The target is an Rpn family recombination-promoting nuclease/putative transposase from Priestia filamentosa, possibly a single domain of it: MIKRLDLRVDFTFRSLFETHGNESILAAFLNAALRLPEEKKITTVHLLDPPFNQANQEDKRSILDIHARLEDGTRINIEIQLNNKHDMEKRTLYYWSKMYSSQMKEGMDYDELCQTITINIVNFRYLSHINHYHSVFQLSEREEKLLLTDMLEIHFMELPKLLIKWRRKEVDPRED

The starting design is a 68-residue minibinder with three helices: MSLREEVREAAEEIFRGDEKDQFYLAALAFLVFAAREARRTGDEEIYREAVRRIRRLLAAWREYKRRR

Backbone model:
Amino acid sequence: MIKRLDLRVDFTFRSLFETHGNESILAAFLNAALRLPEEKKITTVHLLDPPFNQANQEDKRSILDIHARLEDGTRINIEIQLNNKHDMEKRTLYYWSKMYSSQMKEGMDYDELCQTITINIVNFRYLSHINHYHSVFQLSEREEKLLLTDMLEIHFMELPKLLIKWRRKEVDPRED
Amino acid sequence: MSLREEVREAAEEIFRGDEKDQFYLAALAFLVFAAREARRTGDEEIYREAVRRIRRLLAAWREYKRRR
Repeated sequence: MIKRLDLRVDFTFRSLFETHGNESILAAFLNAALRLPEEKKITTVHLLDPPFNQANQEDKRSILDIHARLEDGTRINIEIQLNNKHDMEKRTLYYWSKMYSSQMKEGMDYDELCQTITINIVNFRYLSHINHYHSVFQLSEREEKLLLTDMLEIHFMELPKLLIKWRRKEVDPRED
Repeated sequence: MSLREEVREAAEEIFRGDEKDQFYLAALAFLVFAAREARRTGDEEIYREAVRRIRRLLAAWREYKRRR
């Protein structure tokens, strides 16, 4: 007997990642989502095997977990978050830190570490005081707001806020 | 009905659904972003593939709804 939830998760995954064209679709997604300037547009994305064959089975709340590397070494983790259980900040930092630290190999200097970006696509309103659907968090000095480093970016894309823009026809693949 | 209208209507209905429907919304958003970029850059192969995946996703969601 196949559980209804398990069957639905498996089908959705296959619908997204069934063919070898996944890298091209992922690159297109990232270019749109990150709004990169033309000179920094992503042309090639390498999907990463889970480099830690650890049982991440206990974190069952994330059902889409894409690990990718860009040509400049940047690591990207994309997570779909279905439930707001008040641990989002801790979980996203956990995912970020695992990916960032996974770069470290025997003999590697710390200055060889590359930027790591976690993108959380969430099906709930998360940041109530912000109206835009796409928020980016970085580390800044508390008083002067000086960016410490570009090595960490945590993104939230809030689908409820995005749906409002789709009603206004501001984010529709068919609009010119 | 255009693809744009179909996608918008489906997204609203999926969002109003229960927690188990929410996979489809996130997956749809991902593919829509990819399709929009592919159209902007003129990459017809990627665009057609993204649209094909959108249609398969919506068909799967409609089948799921029909059964419950």

The site is largely hydrophobic. The binder's second helix lies against Phe17, Phe29, Ile80 and Leu159 of the target, its first helix meets target Leu163, Trp166 and Arg167, and its third runs past target Ile25 and Arg8. All structures and effects described here are computational predictions, and none has been confirmed by experiment. Each variant is compared with its parent, the best design up to that point.

## Variant 1: Ala26 and Ala34

Mutating alanine 26 to aspartate and alanine 34 to valine is predicted to impair binding severely. Both lie in the second helix, where Ala26 rests on target Ile80 and Ala34 on target Ala28 and Phe29. The variant cannot be placed reliably on the target. A buried charge or crowding by valine could be responsible, and this pair alone cannot separate them.

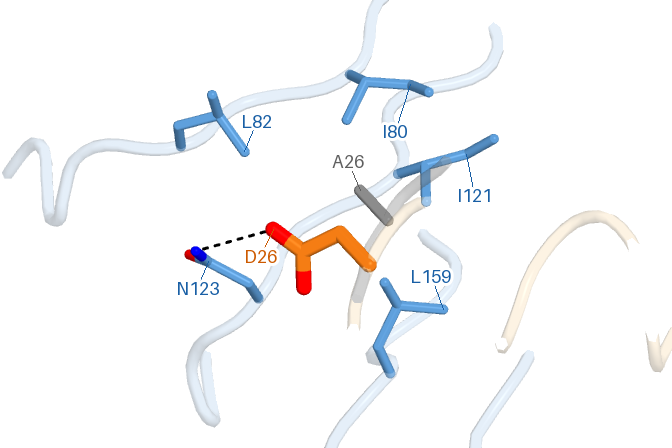
Alanine 26 to aspartate near target Ile80 and Ile121, with the old side chain gray, the new one orange and target residues blue. Only one of the repeated predictions is pictured each time, with dashes for its possible hydrogen bonds; the text follows the consensus of the predictions, so the two can differ.

## Variant 2: Phe23 and Arg53

With phenylalanine 23 to tryptophan and arginine 53 to methionine, the design ranks worse. Tryptophan, in the second helix, keeps target Val9 and Ile63 and trades Thr12 for Phe13, Ile80 and Leu82. Methionine, in the third, touches target Leu16 and Ile25 but cannot reproduce arginine's hydrogen bonds to Thr19, Asn22 and the Leu16 backbone. Either the lost bonds or the larger ring may explain the decline.

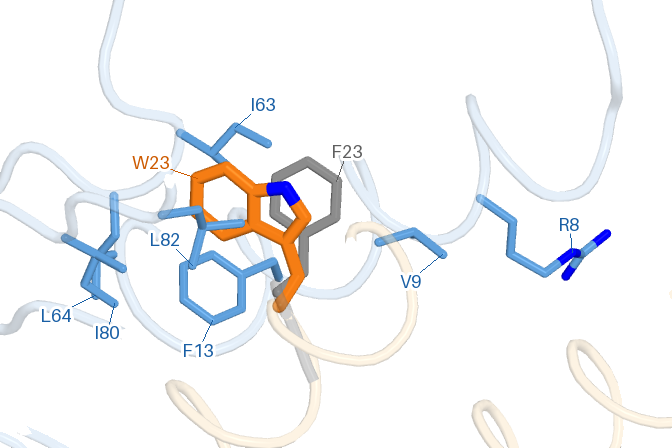
Phenylalanine 23 to tryptophan among target Val9, Phe13, Ile63, Ile80 and Leu82.

## Variant 3: Tyr24

Changing tyrosine 24 to arginine is predicted to be harmless, though no better, so the parent stays. This second-helix position exchanges packing against target Arg8 for a hydrogen bond to its backbone, plausibly an even trade. Binder Arg53 also loses its hydrogen bond to target Thr19 without evident cost.

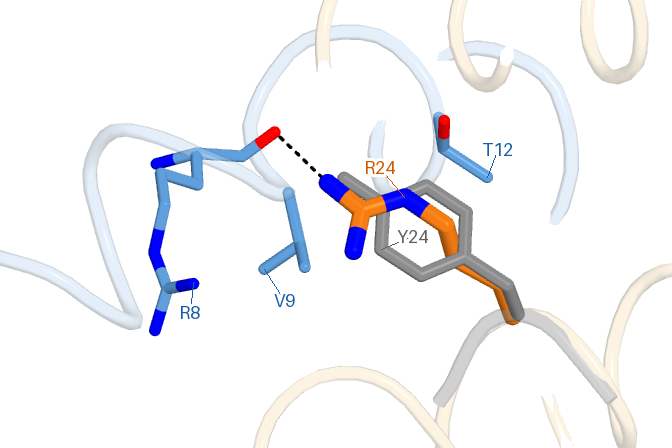
Tyrosine 24 to arginine beside target Arg8, Val9 and Thr12.

## Variant 4: Gln22

The mutation of glutamine 22 to threonine leaves the ranking about the same and is not kept. Early in the second helix, glutamine contacts target Asn123 and shares a backbone hydrogen bond with it. Threonine also bonds to Asn123 and adds contact with target Leu82, apparently doing much the same job.

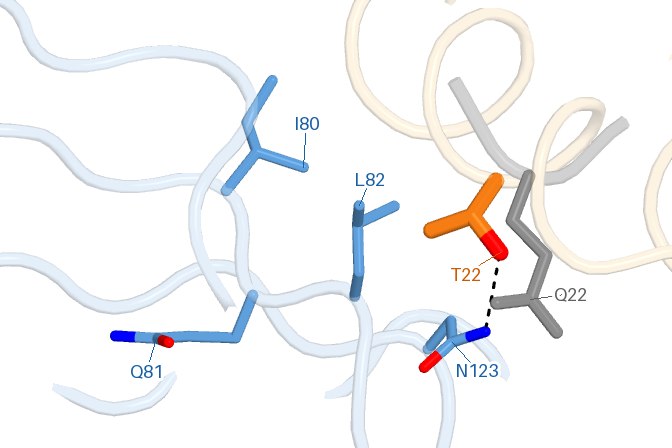
Glutamine 22 to threonine next to target Leu82 and Asn123.

## Variant 5: Ala26

On its own, alanine 26 to aspartate ranks far worse. Where alanine sat against target Ile80, there is again no dependable model of the complex. Aspartate is thus sufficient for a loss like that of variant 1, probably because a carboxylate is costly to strip of water and bury among hydrophobic side chains. The effect of valine 34 remains unknown.

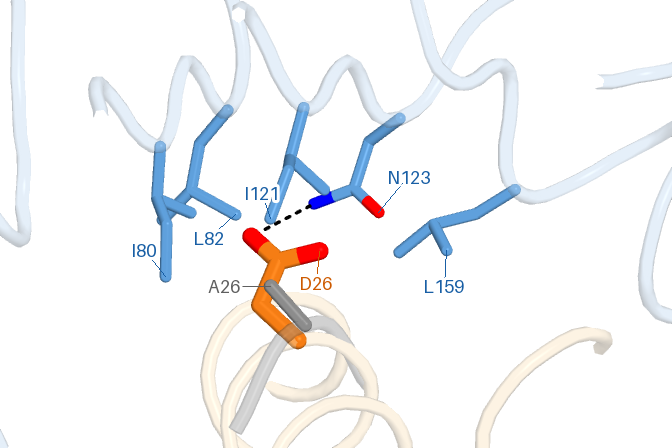
Alanine 26 to aspartate with target Ile80, Leu82, Ile121, Asn123 and Leu159.

## Variant 6: Phe30

Mutating phenylalanine 30 to methionine is predicted to improve binding greatly, and this variant becomes the parent. From the middle of the second helix, phenylalanine touched target Phe17, Leu26 and Phe29. Methionine keeps both aromatic partners, gives up Leu26 and reaches Ile78 and Ile121 on the target's strands. Its slender, flexible chain probably fits a recess that a rigid ring fits poorly. Nearby, binder Phe23 gains contact with target Leu64, and binder Tyr24 with target Val9.

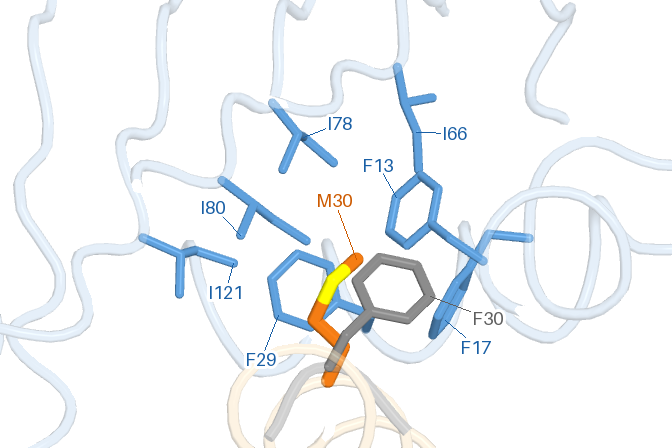
Phenylalanine 30 to methionine amid target Phe17, Phe29, Ile78 and Ile121.

## Variant 7: Glu63

Glutamate 63 to tyrosine is predicted to be neutral and is not carried forward. The glutamate, late in the third helix, only grazes target Arg8, and tyrosine finds no lasting partner. Elsewhere, binder Leu31 gains target Leu16 while binder Glu19 loses target Leu82 and Asn83, with no net effect.

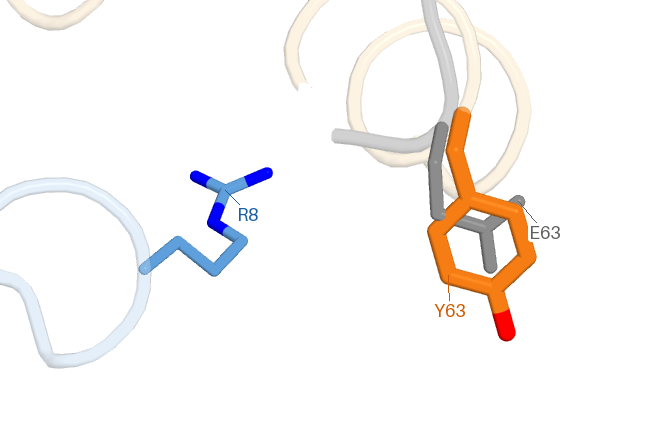
Glutamate 63 to tyrosine near target Arg8.

## Variant 8: Met30

The change of methionine 30 to tryptophan is predicted to be very harmful. Tryptophan retains target Phe17, Phe29 and Ile78 and adds Leu26 and Ile66, but loses Ile121. Since both aromatic residues rank well below methionine, shape and flexibility seem to matter more in this pocket than hydrophobic bulk.

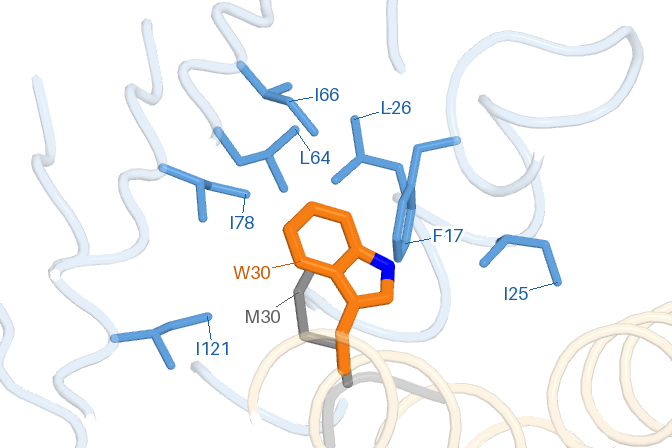
Methionine 30 to tryptophan among target Phe17, Leu26, Ile66, Ile78 and Ile121.

## Variant 9: Gln22 and Lys65

Together, glutamine 22 to glycine and lysine 65 to arginine rank better, and both pass into the new parent. Glutamine lay against target Asn123, whereas glycine only brushes Leu82, Asn123 and Leu159. Position 65, in the third helix, makes no consistent target contact with either side chain. Glycine might let the second helix settle more comfortably, but the contacts do not explain the gain, and neither mutation is tested alone.

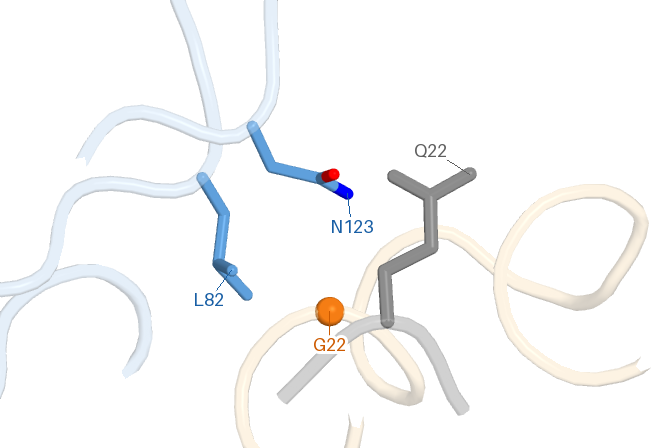
Glutamine 22 to glycine beside target Leu82 and Asn123.

## Variant 10: Ala29 and Ala50

Combining alanine 29 to phenylalanine with alanine 50 to leucine is predicted to impair binding. Both alanines scarcely reach the target. Phenylalanine, in the second helix, now presses on target Leu159, Leu162, Leu163 and Trp166, and leucine, in the third, on Ile25. However, binder Ala27 and Met30 lose target Phe13, and binder Glu49 loses target Ile25. Added bulk at one or both positions may shift the binder away from its central pocket.

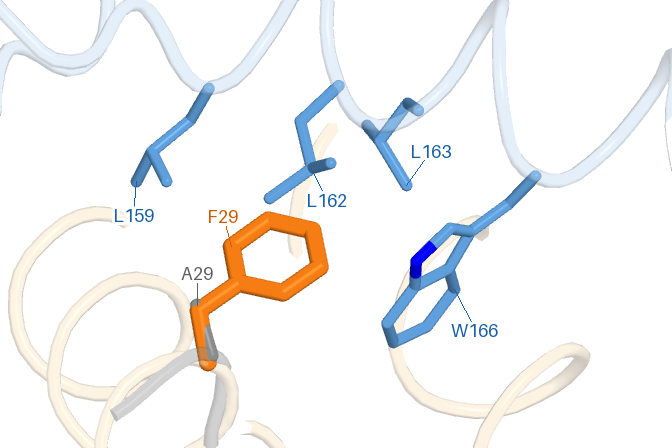
Alanine 29 to phenylalanine facing target Leu159, Leu162, Leu163 and Trp166.

## Variant 11: Phe15 and Phe23

A variant carrying phenylalanine 15 to tyrosine and phenylalanine 23 to alanine ranks level with the parent, which is retained. In the first helix, tyrosine preserves the contacts with target Pro160 and Leu163. Alanine gives up the ring's broad packing on target Val9, Ser62, Ile63, Leu64, Ile80 and Leu82. Phe23 therefore looks dispensable, although the tyrosine or a new contact between binder Arg8 and target Glu170 could be compensating.

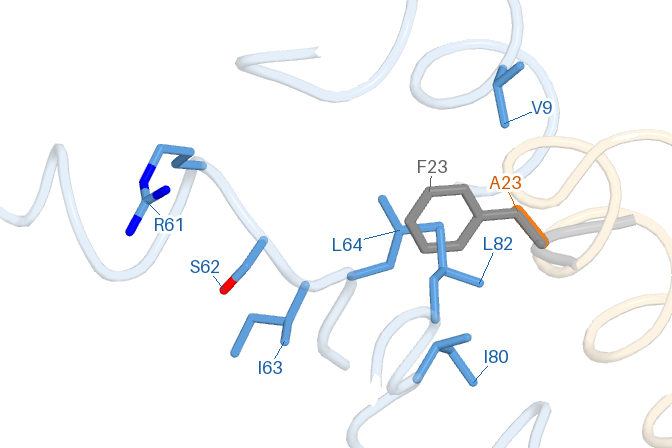
Phenylalanine 23 to alanine with target Val9, Ile63, Leu64, Ile80 and Leu82.

## Variant 12: Leu31

Shortening leucine 31 to alanine is predicted to be harmful. This second-helix leucine rests on target Phe17, while alanine only skims Leu16. The loss spreads, as binder Ala27, Leu57 and Tyr64 part from target Phe17, Leu16 and Val9, respectively. Leucine probably helps seat both the second and third helices.

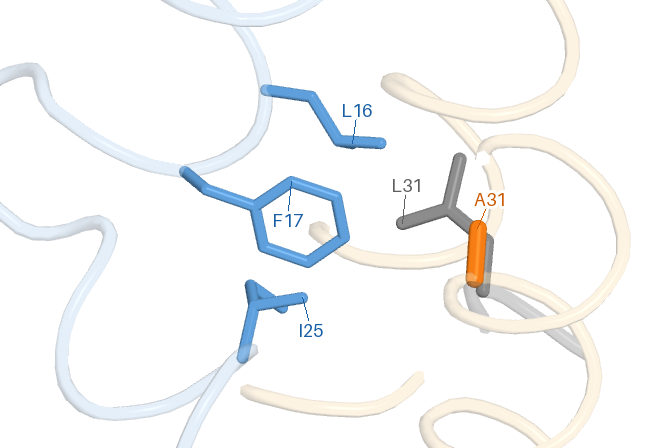
Leucine 31 to alanine near target Leu16, Phe17 and Ile25.

## Variant 13: Phe33

The ranking hardly moves on mutating phenylalanine 33 to leucine, and the parent stands. The ring, in the second helix, touches target Phe29, Ala32, Tyr133, Met157 and Leu162, of which leucine keeps only Phe29. A smaller hydrophobic side chain appears to be enough here.

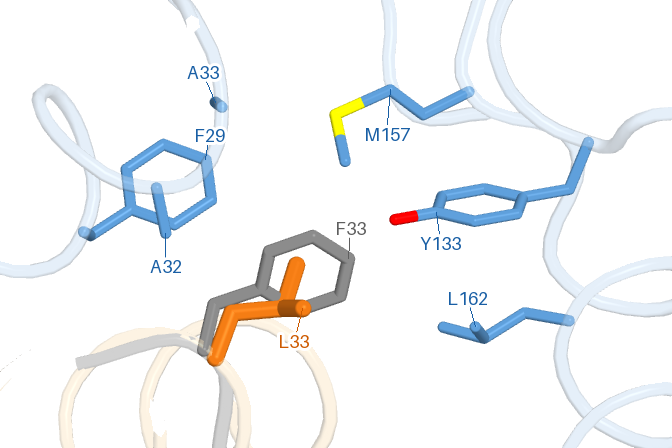
Phenylalanine 33 to leucine among target Phe29, Ala32, Tyr133, Met157 and Leu162.

## Variant 14: Leu3

Leucine 3 to tyrosine makes no appreciable difference to predicted binding and is set aside. At the start of the first helix, neither side chain engages the target consistently. A new hydrogen bond from binder Arg56 to the backbone of target Ser15 brings no evident benefit.

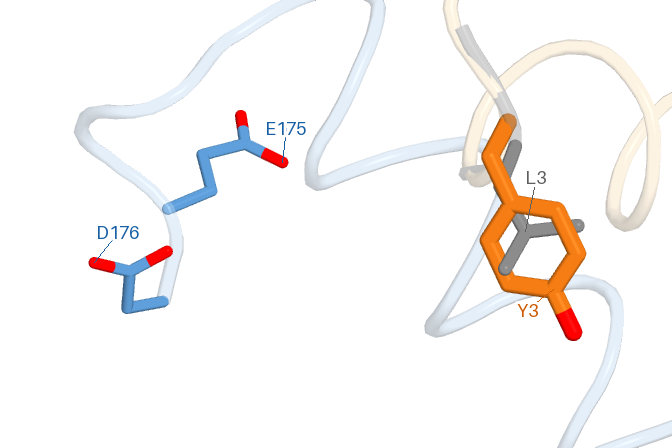
Leucine 3 to tyrosine with target Glu175 and Asp176.

## Variant 15: Phe23

Changing phenylalanine 23 to glutamine is predicted to be harmless, but does not displace the parent. Of the ring's many partners, glutamine retains only target Leu64. The salt bridge from binder Lys20 to target Asp6 also disappears, along with some neighbouring packing. This single mutation supports the reading of variant 11, that position 23 does not need an aromatic ring.

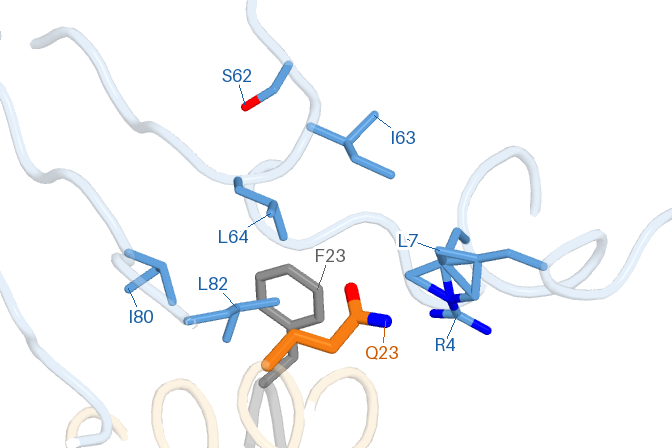
Phenylalanine 23 to glutamine beside target Ser62, Ile63, Leu64, Ile80 and Leu82.

## Variant 16: Leu3 and Arg39

Pairing leucine 3 to lysine with arginine 39 to glutamate gives about the same rank, and neither is adopted. These positions, in the first and second helices, have no persistent target contact before or after, which probably explains why the changes in charge are tolerated.

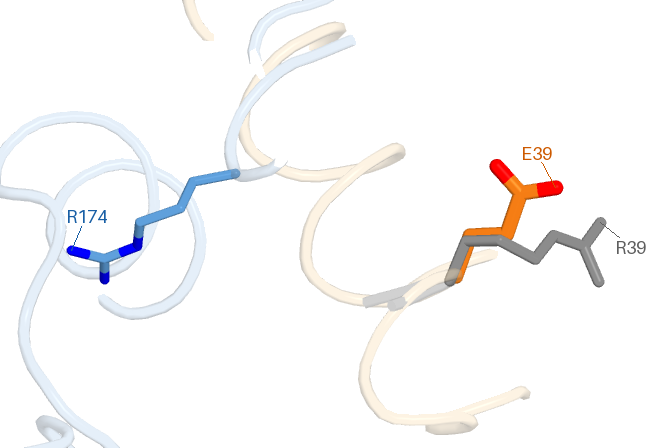
Arginine 39 to glutamate with target Arg174.

## What the target asks of a binder

The best design is variant 9, which ranks far better than the start and carries phenylalanine 30 to methionine, glutamine 22 to glycine and lysine 65 to arginine. Its interface is predicted with confidence, and its sequence is: MSLREEVREAAEEIFRGDEKDGFYLAALAMLVFAAREARRTGDEEIYREAVRRIRRLLAAWREYRRRR

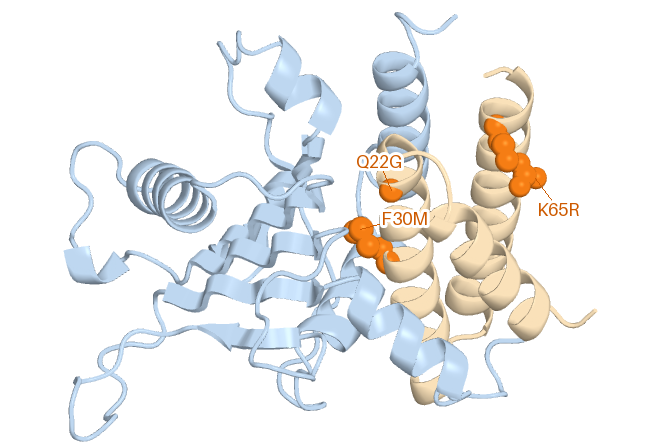
The final complex, with the target pale blue, the binder pale orange and the side chains that differ from the start as orange spheres.

The predictions favor a closely fitted hydrophobic face on the binder's second helix. They prefer flexible methionine at position 30, reaching target Ile78 and Ile121, leucine over alanine at 31, against target Phe17, and small, uncharged alanine over aspartate at 26, against target Ile80. Glycine 22 and arginine 65 are favored as a pair. Arginine 53 is worth retaining, although its replacement is tested only alongside another mutation.

Extensive contact does not make a residue essential in these models. Binder position 23 accepts glutamine, or alanine together with tyrosine 15, and position 33 accepts leucine, while peripheral positions 3, 39 and 63 are indifferent to the changes tried. The predictions argue against a negative charge at 26, an aromatic ring at 30, truncation at 31, and enlarging 29 and 50 together.